# Reshaping a nanobody against an Hsp90 ATPase activator

The target is an activator of Hsp90 ATPase from Chryseobacterium, possibly one domain of it, and the binder is a nanobody. All structures and binding effects here come from computation, not from laboratory measurement.

Target sequence: MEPITIKITILEPLQKVWDYFYHPKHIMKWNFATPNWHCPKASIDFRVGGHFNYRMECRDKSYGYDFAGTIEEIREKEYVRTKLTDGRTVEVFFNELDPEMTEIVQIFEPEHKYSREMQRMAWYAILDRFHKHVENAK

Starting nanobody: EVQLQASGGGLVQAGGSLRLSCAASRSISDYDAMGWYRQAPGKQRELVASITSDGDTKYPDSVKGRFAISRDNAENTVYLQMNSLKPEDTAVYYCNTKRKFMENFWGQGTQVTVSS

Predicted structure:
Amino acid sequence: MEPITIKITILEPLQKVWDYFYHPKHIMKWNFATPNWHCPKASIDFRVGGHFNYRMECRDKSYGYDFAGTIEEIREKEYVRTKLTDGRTVEVFFNELDPEMTEIVQIFEPEHKYSREMQRMAWYAILDRFHKHVENAK
Amino acid sequence: EVQLQASGGGLVQAGGSLRLSCAASRSISDYDAMGWYRQAPGKQRELVASITSDGDTKYPDSVKGRFAISRDNAENTVYLQMNSLKPEDTAVYYCNTKRKFMENFWGQGTQVTVSS
């Protein structure tokens, strides 16, 4: 299935953006699309072949799922490729536009069950929550 | 997107039973889970039952063994069977849909009143 591309510009240095994107304590604060969901637990073994698992739950705990996979490639502060447990590929590019400005480009294979537009909006909402999180952190 | 209509509420004596229905305007198989909630005056809305698309169910201890959720995909309807009703079960009952990536979508409520 054709991948979906989303991107965002963040007014923060590349090192901070990189560190906040892959640190579990930060992931738990931004990795959800809508206020009725949250990410109560995150783990990541940040190395090629490492496993990650981000637990996604409705805040009332009535339903949840794991967003999980394996890291296939890391290029330090440039690029990460992961394979989700269902075989879908996610790629994340980090581009330094200047010393205080970083672009993230995220390319992901969509699920068949949900519309492409719904998935684009949801993945972008998560990325935008990340953007706001990193810019609001001291 | 989906319209949800809860019905089947009413007045019942303690120890009695009621069956609530939640009819959906589109296929309920498109959602990851469905839920029933209740809200008494001055209280927070609380979950009373949920059912996943695979048929797994959850109940809080306050209703476990007395309430049963079920689904009928052919009728696009989710049911809540309420047995051994207590005055404490008096509330407006709501249903919702759950779908990852999305806010929950809520229906209109139906009043259940349990008299002593």

Residues are numbered sequentially along each chain, without an antibody numbering scheme. Those marked "target" belong to the target, and all others to the nanobody.

In the starting design, the CDR1 and CDR2 binding loops meet at target Tyr63, while framework residues Tyr37 and Leu47 rest on target Asp60 and Ser62. CDR3 stretches from the target loop around Asn36 to the helix bearing target Met118 and Ala122. Each candidate modifies the working design, meaning the best so far, and is compared with it.

## 1. Asp32Tyr/Asn104Ser

Asp32 in CDR1 packs on target Tyr63, forms a salt bridge with target Lys113 and hydrogen-bonds to target Tyr114. Asn104 in CDR3 hydrogen-bonds to target Asn36. With both replaced, the predicted outcome is a steep decline in binding.

The model cannot place this candidate reliably. Losing the salt bridge is a plausible cause, though either substitution could contribute.

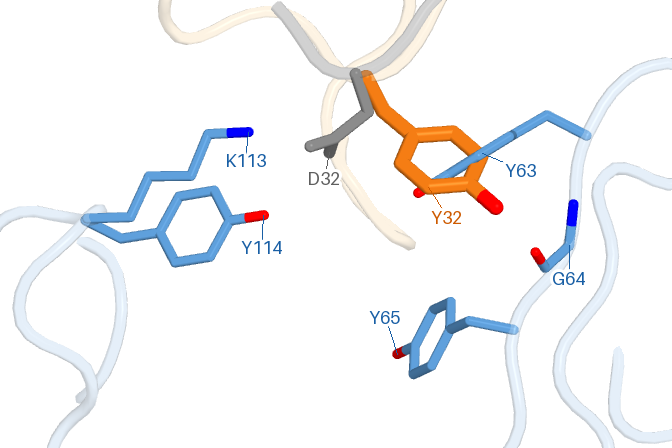
Asp32Tyr, overlaid on the earlier pose near target Tyr63, Lys113 and Tyr114, with the old side chain gray, the new one orange and target residues blue. Only one of the repeated predictions is pictured each time, with dashes for its possible hydrogen bonds; a bond that most other predictions lack is treated as absent in the text.

## 2. Asp32Lys/Glu103Thr

This candidate reverses the charge facing target Lys113 and shortens Glu103, a CDR3 residue lying against target Thr34 and Asn36. The pair is a large predicted loss for binding.

No dependable pose emerges. Lysine facing lysine should repel, but the threonine's share is unknown.

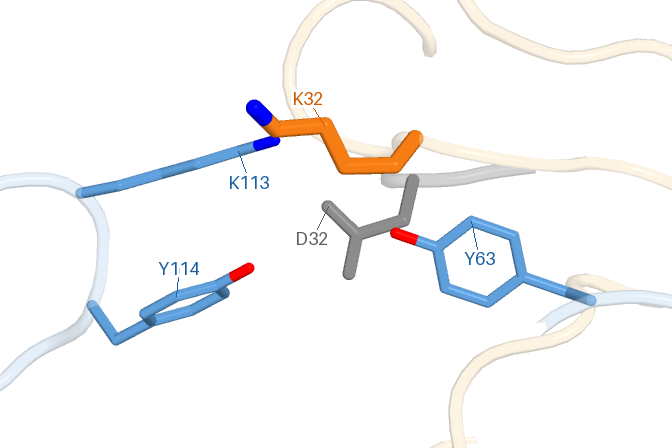
Asp32Lys, overlaid on the earlier pose beside target Tyr63, Lys113 and Tyr114.

## 3. Arg99Ser/Met102Gly

In CDR3, Arg99 packs on target Tyr114 and Met118. Met102 also touches target Met118, and its backbone hydrogen-bonds to target Asn36 and Trp37. Carrying both substitutions, the nanobody is predicted to bind far better than the working design.

The small replacements only graze the target, and the contacts around them shift. Phe101 and Glu103 now reach target Met118, while Lys98 gains packing on target Cys58. Removing bulk may let the loop settle more comfortably, though neither substitution can be credited alone. Both are carried forward.

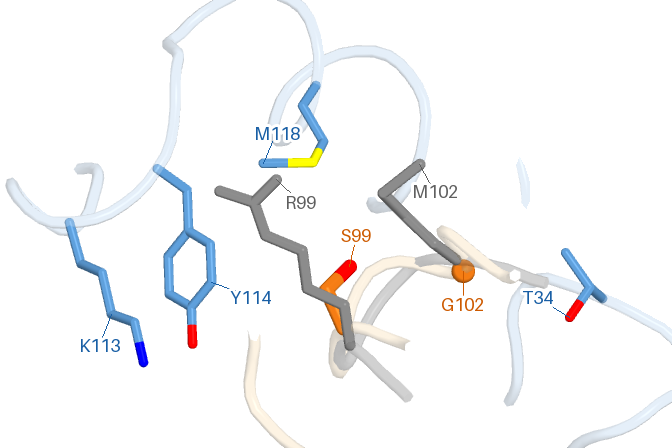
Arg99Ser/Met102Gly with target Thr34, Tyr114 and Met118.

## 4. Lys100Phe

Lys100 in CDR3 lies against target Tyr65 and Tyr114 and forms a salt bridge with target Glu111, although the like-charged target Arg88 is close. Modelled affinity with phenylalanine here turns out much lower.

The binding pose becomes uncertain. Lysine probably suits this site because its flexible carbon chain packs against rings while its tip pairs with an acid. Phenylalanine offers neither that flexibility nor the charge.

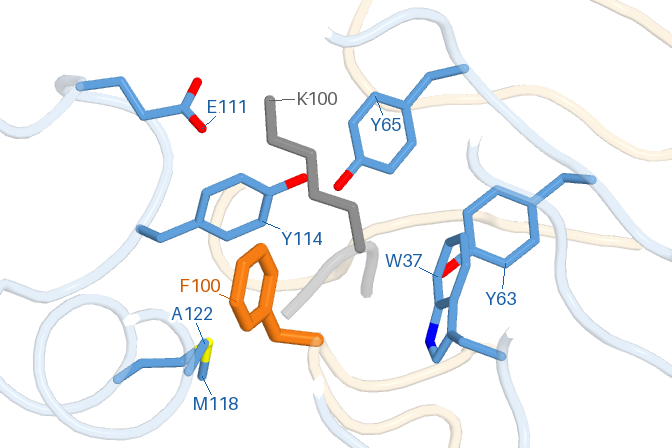
Lys100Phe among target Trp37, Tyr65, Glu111 and Tyr114.

## 5. Ala33Thr/Thr52Glu

Ala33 in CDR1 and Thr52 in CDR2 both pack on target Tyr63. Between the working design and this candidate, the better predicted binder is the working design, by a wide margin.

Both new residues still touch that tyrosine, and Lys98 gains a salt bridge with target Asp60, but Ser50 loses its hold on target Ser62. Extra bulk and polarity around the ring may push the neighboring contacts apart.

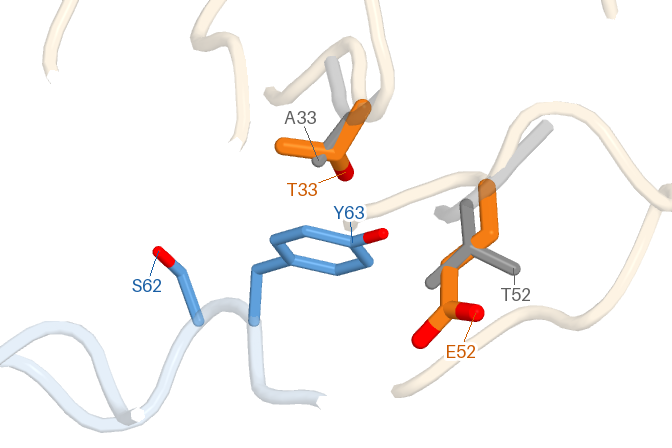
Ala33Thr/Thr52Glu beside target Ser62 and Tyr63.

## 6. Tyr31Asp/Asp32Glu

Tyr31 in CDR1 only brushes target Lys113, with which Asp32 forms its salt bridge. Substituting both produces a sharp decline in computed binding.

No reliable pose is found, even though position 32 stays acidic. Aspartate's shorter reach may matter, or the added acid at 31 may disturb the loop.

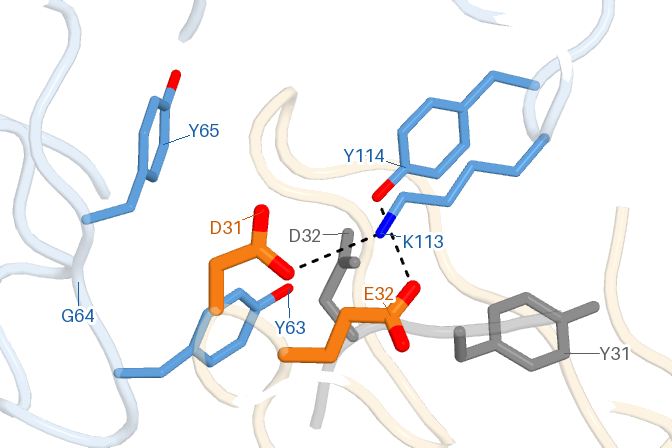
Tyr31Asp/Asp32Glu near target Tyr63, Lys113 and Tyr114.

## 7. Ser50Glu

Ser50 in CDR2 sits against target Ser62 and hydrogen-bonds to its backbone. Glutamate here is a major predicted loss for binding.

The new side chain finds no steady partner. Tyr37 loses its hydrogen bond to target Asp60, and Leu47 and Thr52 lose their packing, while Asp30 picks up target Ser115 and Met118. A long, charged residue apparently cannot fit this close approach, so the nanobody shifts.

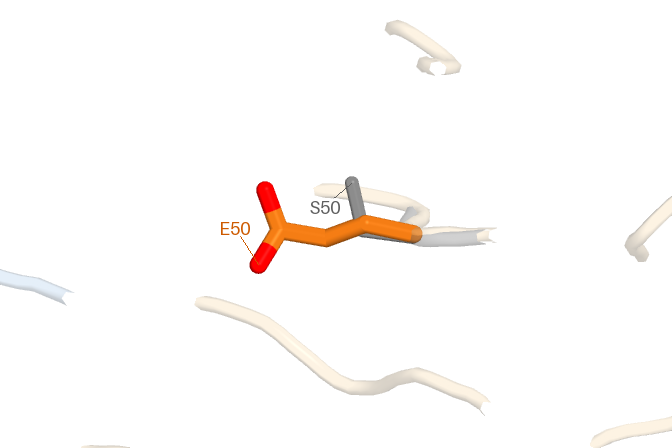
Ser50Glu, with the old binder overlaid on the new pose and no target residue near enough to draw.

## 8. Asp32Asn/Asn104Asp

Asp32, the partner of target Lys113, becomes its neutral counterpart. Asn104, by now only lightly touching target Asn36, becomes acidic. With these substitutions, the nanobody is expected to bind worse than the working design.

Asn32 hydrogen-bonds to target Tyr63 and Tyr114, and Asp104 to target Asn36, but the salt bridge to target Lys113 is gone. The decline is milder than in earlier candidates altering position 32, perhaps because asparagine preserves aspartate's shape.

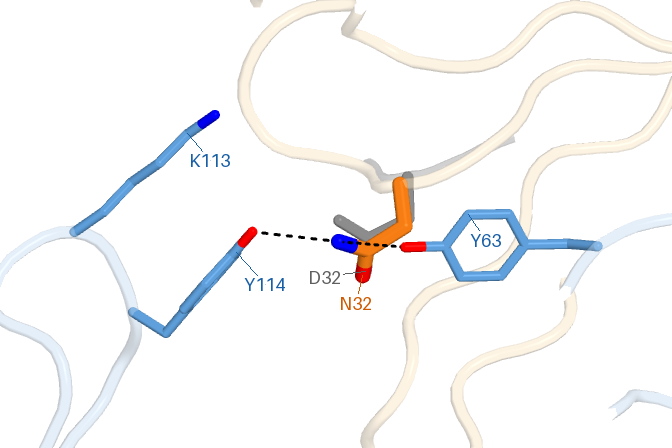
Asp32Asn with target Tyr63, Lys113 and Tyr114.

## 9. Tyr31Phe

This substitution removes the hydroxyl from Tyr31, which has only a glancing contact with target Lys113. Predicted affinity is essentially unchanged.

Phenylalanine makes the same faint contact, and Phe101 picks up target Glu111. The hydroxyl seems dispensable, and the working design stays as it is.

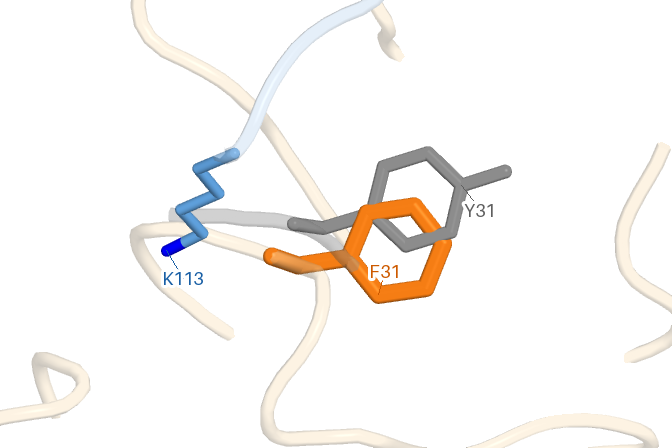
Tyr31Phe beside target Lys113.

## 10. Tyr31Ile/Asp32Gly

Here the ring skimming target Lys113 becomes a branched side chain, and Asp32 gives up the side chain that engages target Tyr63, Lys113 and Tyr114. Of the two designs, the model strongly prefers the working design.

Ile31 and Gly32 hardly reach the target. New backbone hydrogen bonds from CDR3 to target Tyr65 and Thr34 apparently cannot make up for what CDR1 loses.

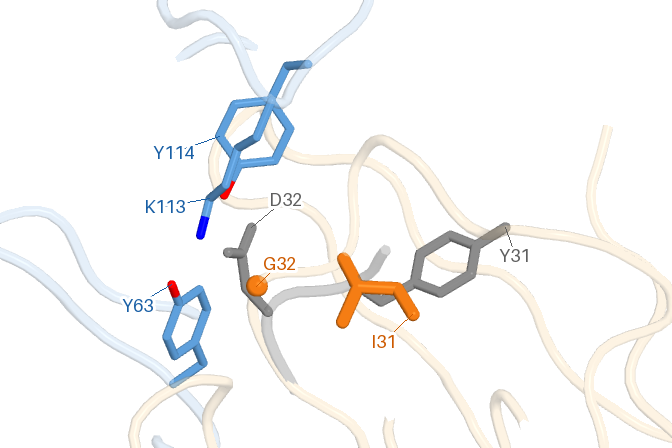
Tyr31Ile/Asp32Gly near target Tyr63, Lys113 and Tyr114.

## 11. Lys98Arg/Ser99Met

In CDR3, Lys98 packs on target Cys58, and Ser99 sits at the edge of contact with target Trp37, Tyr114 and Met118. Enlarging both brings no appreciable change in predicted binding.

Arg98 adds a salt bridge to target Asp60 and a hydrogen bond to target Ser62, and Met99 packs on target Tyr114. However, Thr52 leaves target Tyr63 and Phe101 leaves target Met118. Gains and losses may cancel, and neither substitution is kept.

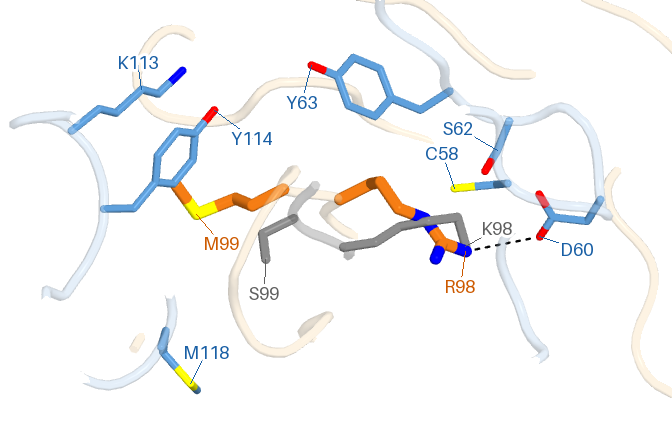
Lys98Arg/Ser99Met with target Cys58, Asp60, Ser62 and Tyr114.

## 12. Asn104Glu

Asn104 makes only marginal contact with target Asn36. Replacing it with glutamate is about neutral for computed binding.

Glu104 is just as peripheral, and Lys98 trades packing on target Cys58 for target Ser62. The substitution is not kept, but tolerance of an acid here points to Asp32Asn as the likelier cost in candidate 8.

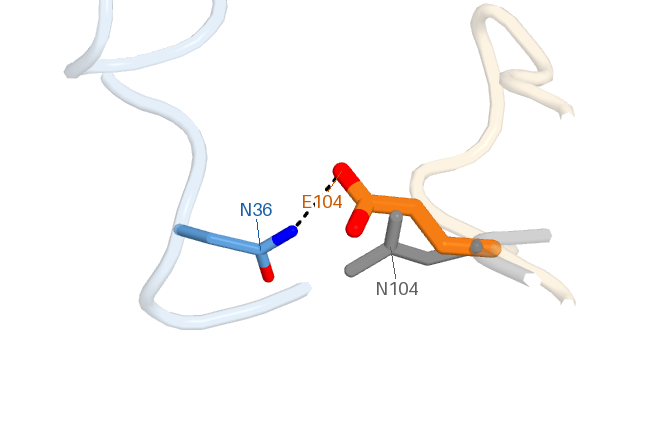
Asn104Glu beside target Asn36.

## 13. Thr52Ser/Ser53Asp

In CDR2, Thr52 rests on target Tyr63 and Ser53 just reaches target Lys113. Carrying this pair, the nanobody is predicted to bind better than the working design.

Ser52 keeps the tyrosine contact, and Asp53 forms a salt bridge with target Lys113. The Tyr31 backbone also hydrogen-bonds to that lysine, and Lys58 packs on target Ser62. The added charge pair is an attractive explanation, though it is not tested alone. Both substitutions join the working design.

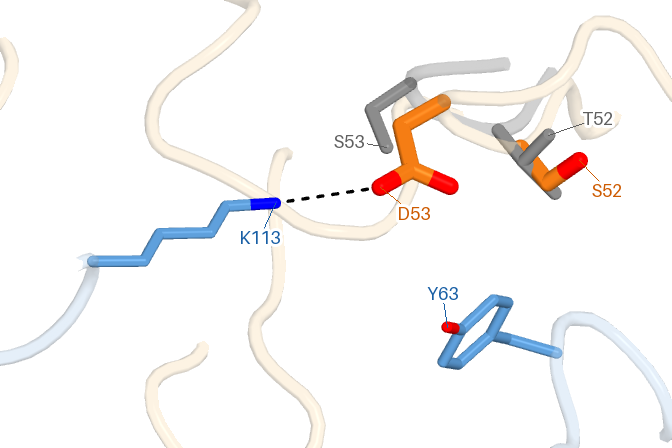
Thr52Ser/Ser53Asp with target Tyr63 and Lys113.

## 14. Ala33Val

Ala33 presents just a methyl group to target Tyr63. With valine in its place, modelled affinity comes out higher.

Val33 packs on the same ring, and Lys100 regains a contact with target Trp37. A little more nonpolar surface probably fills the space better. The similarly sized threonine in candidate 5 was polar and came with Thr52Glu, either of which could explain the contrast. Valine is carried forward.

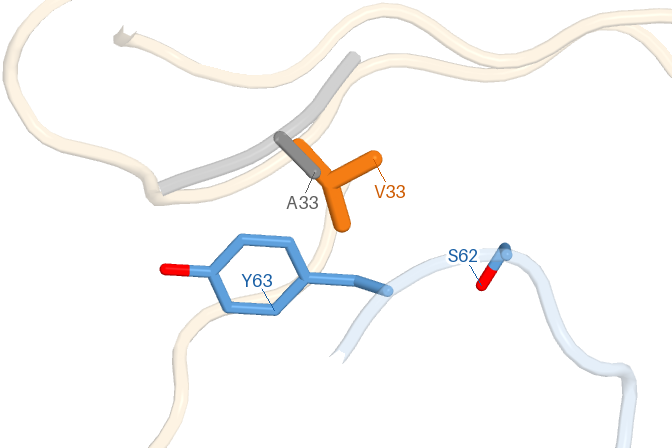
Ala33Val beside target Ser62 and Tyr63.

## 15. Val33His/Lys98Thr

Val33 lies on target Tyr63, while Lys98 packs on target Cys58 and now forms a salt bridge with target Asp60. Against this candidate, the working design is by far the better predicted binder.

His33 hydrogen-bonds to the backbone of target Ser62, but Ser50 and Lys58 stop packing on that residue. Thr98 touches target Trp37 and offers no charge to target Asp60. Crowding and the lost salt bridge may both contribute.

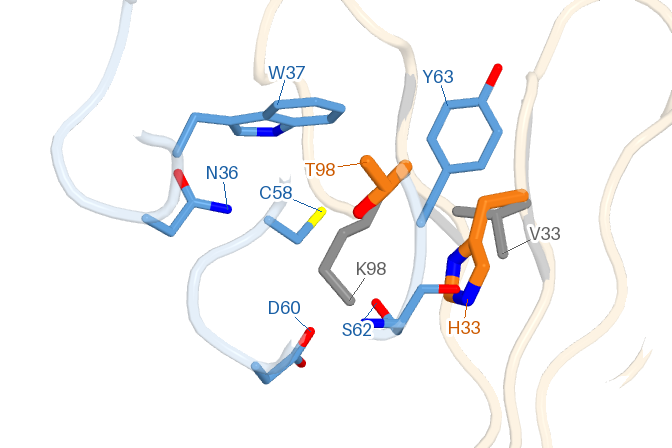
Val33His/Lys98Thr with target Trp37, Asp60, Ser62 and Tyr63.

## 16. Lys100Trp/Phe101Leu

Lys100 pairs with target Glu111 amid aromatic rings, and Phe101 covers target Tyr114 and the helix residues Met118, Gln119 and Ala122. Changing both leads to a severe decline in predicted binding.

The model finds no trustworthy pose. As in candidate 4, a ring displaces the lysine's charge, which may be explanation enough. The leucine's own effect remains unknown.

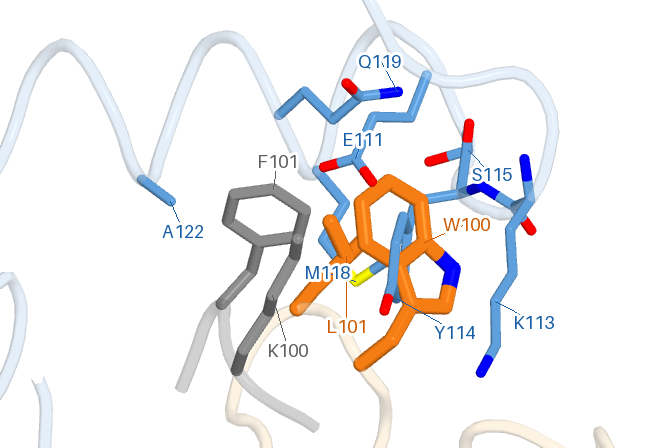
Lys100Trp/Phe101Leu, overlaid on the earlier pose near target Glu111, Tyr114, Met118 and Ala122.

## The final design and what the target wants

The best design is candidate 14, which carries Ala33Val/Thr52Ser/Ser53Asp/Arg99Ser/Met102Gly. It is predicted to bind far better than the start, with a confidently modelled interface.

Final nanobody: EVQLQASGGGLVQAGGSLRLSCAASRSISDYDVMGWYRQAPGKQRELVASISDDGDTKYPDSVKGRFAISRDNAENTVYLQMNSLKPEDTAVYYCNTKSKFGENFWGQGTQVTVSS

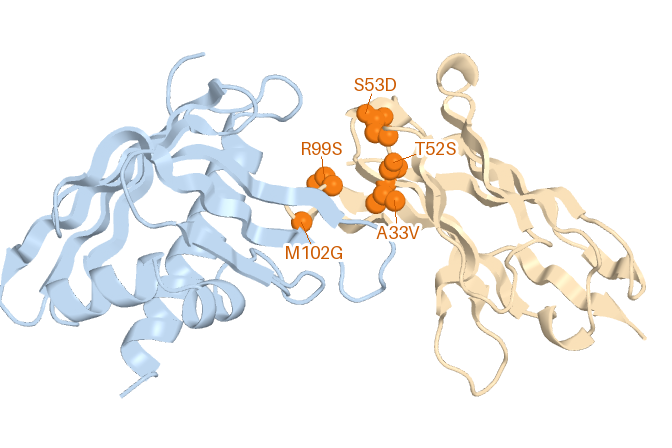
The final complex, with the target pale blue, the nanobody pale orange and side chains that differ from the start as orange spheres.

The predictions favor matched charges: aspartates at 32 and 53 for target Lys113, lysine at 100 for target Glu111, and lysine or arginine at 98 for target Asp60. Every candidate replacing Asp32 fares worse, although each also carries another substitution.

Around target Ser62 and Tyr63, they favor compact side chains, with valine at 33 and serines at 50 and 52, supported by framework Tyr37 and Leu47. In CDR3, Phe101 covers the target helix, flanked by the favored pairing of Ser99 and Gly102. Positions 31 and 104 tolerate phenylalanine and glutamate, respectively.

The models argue against aromatic rings at 100, a long acid at 50, and combinations that remove Asp32 or crowd target Tyr63 with larger polar groups.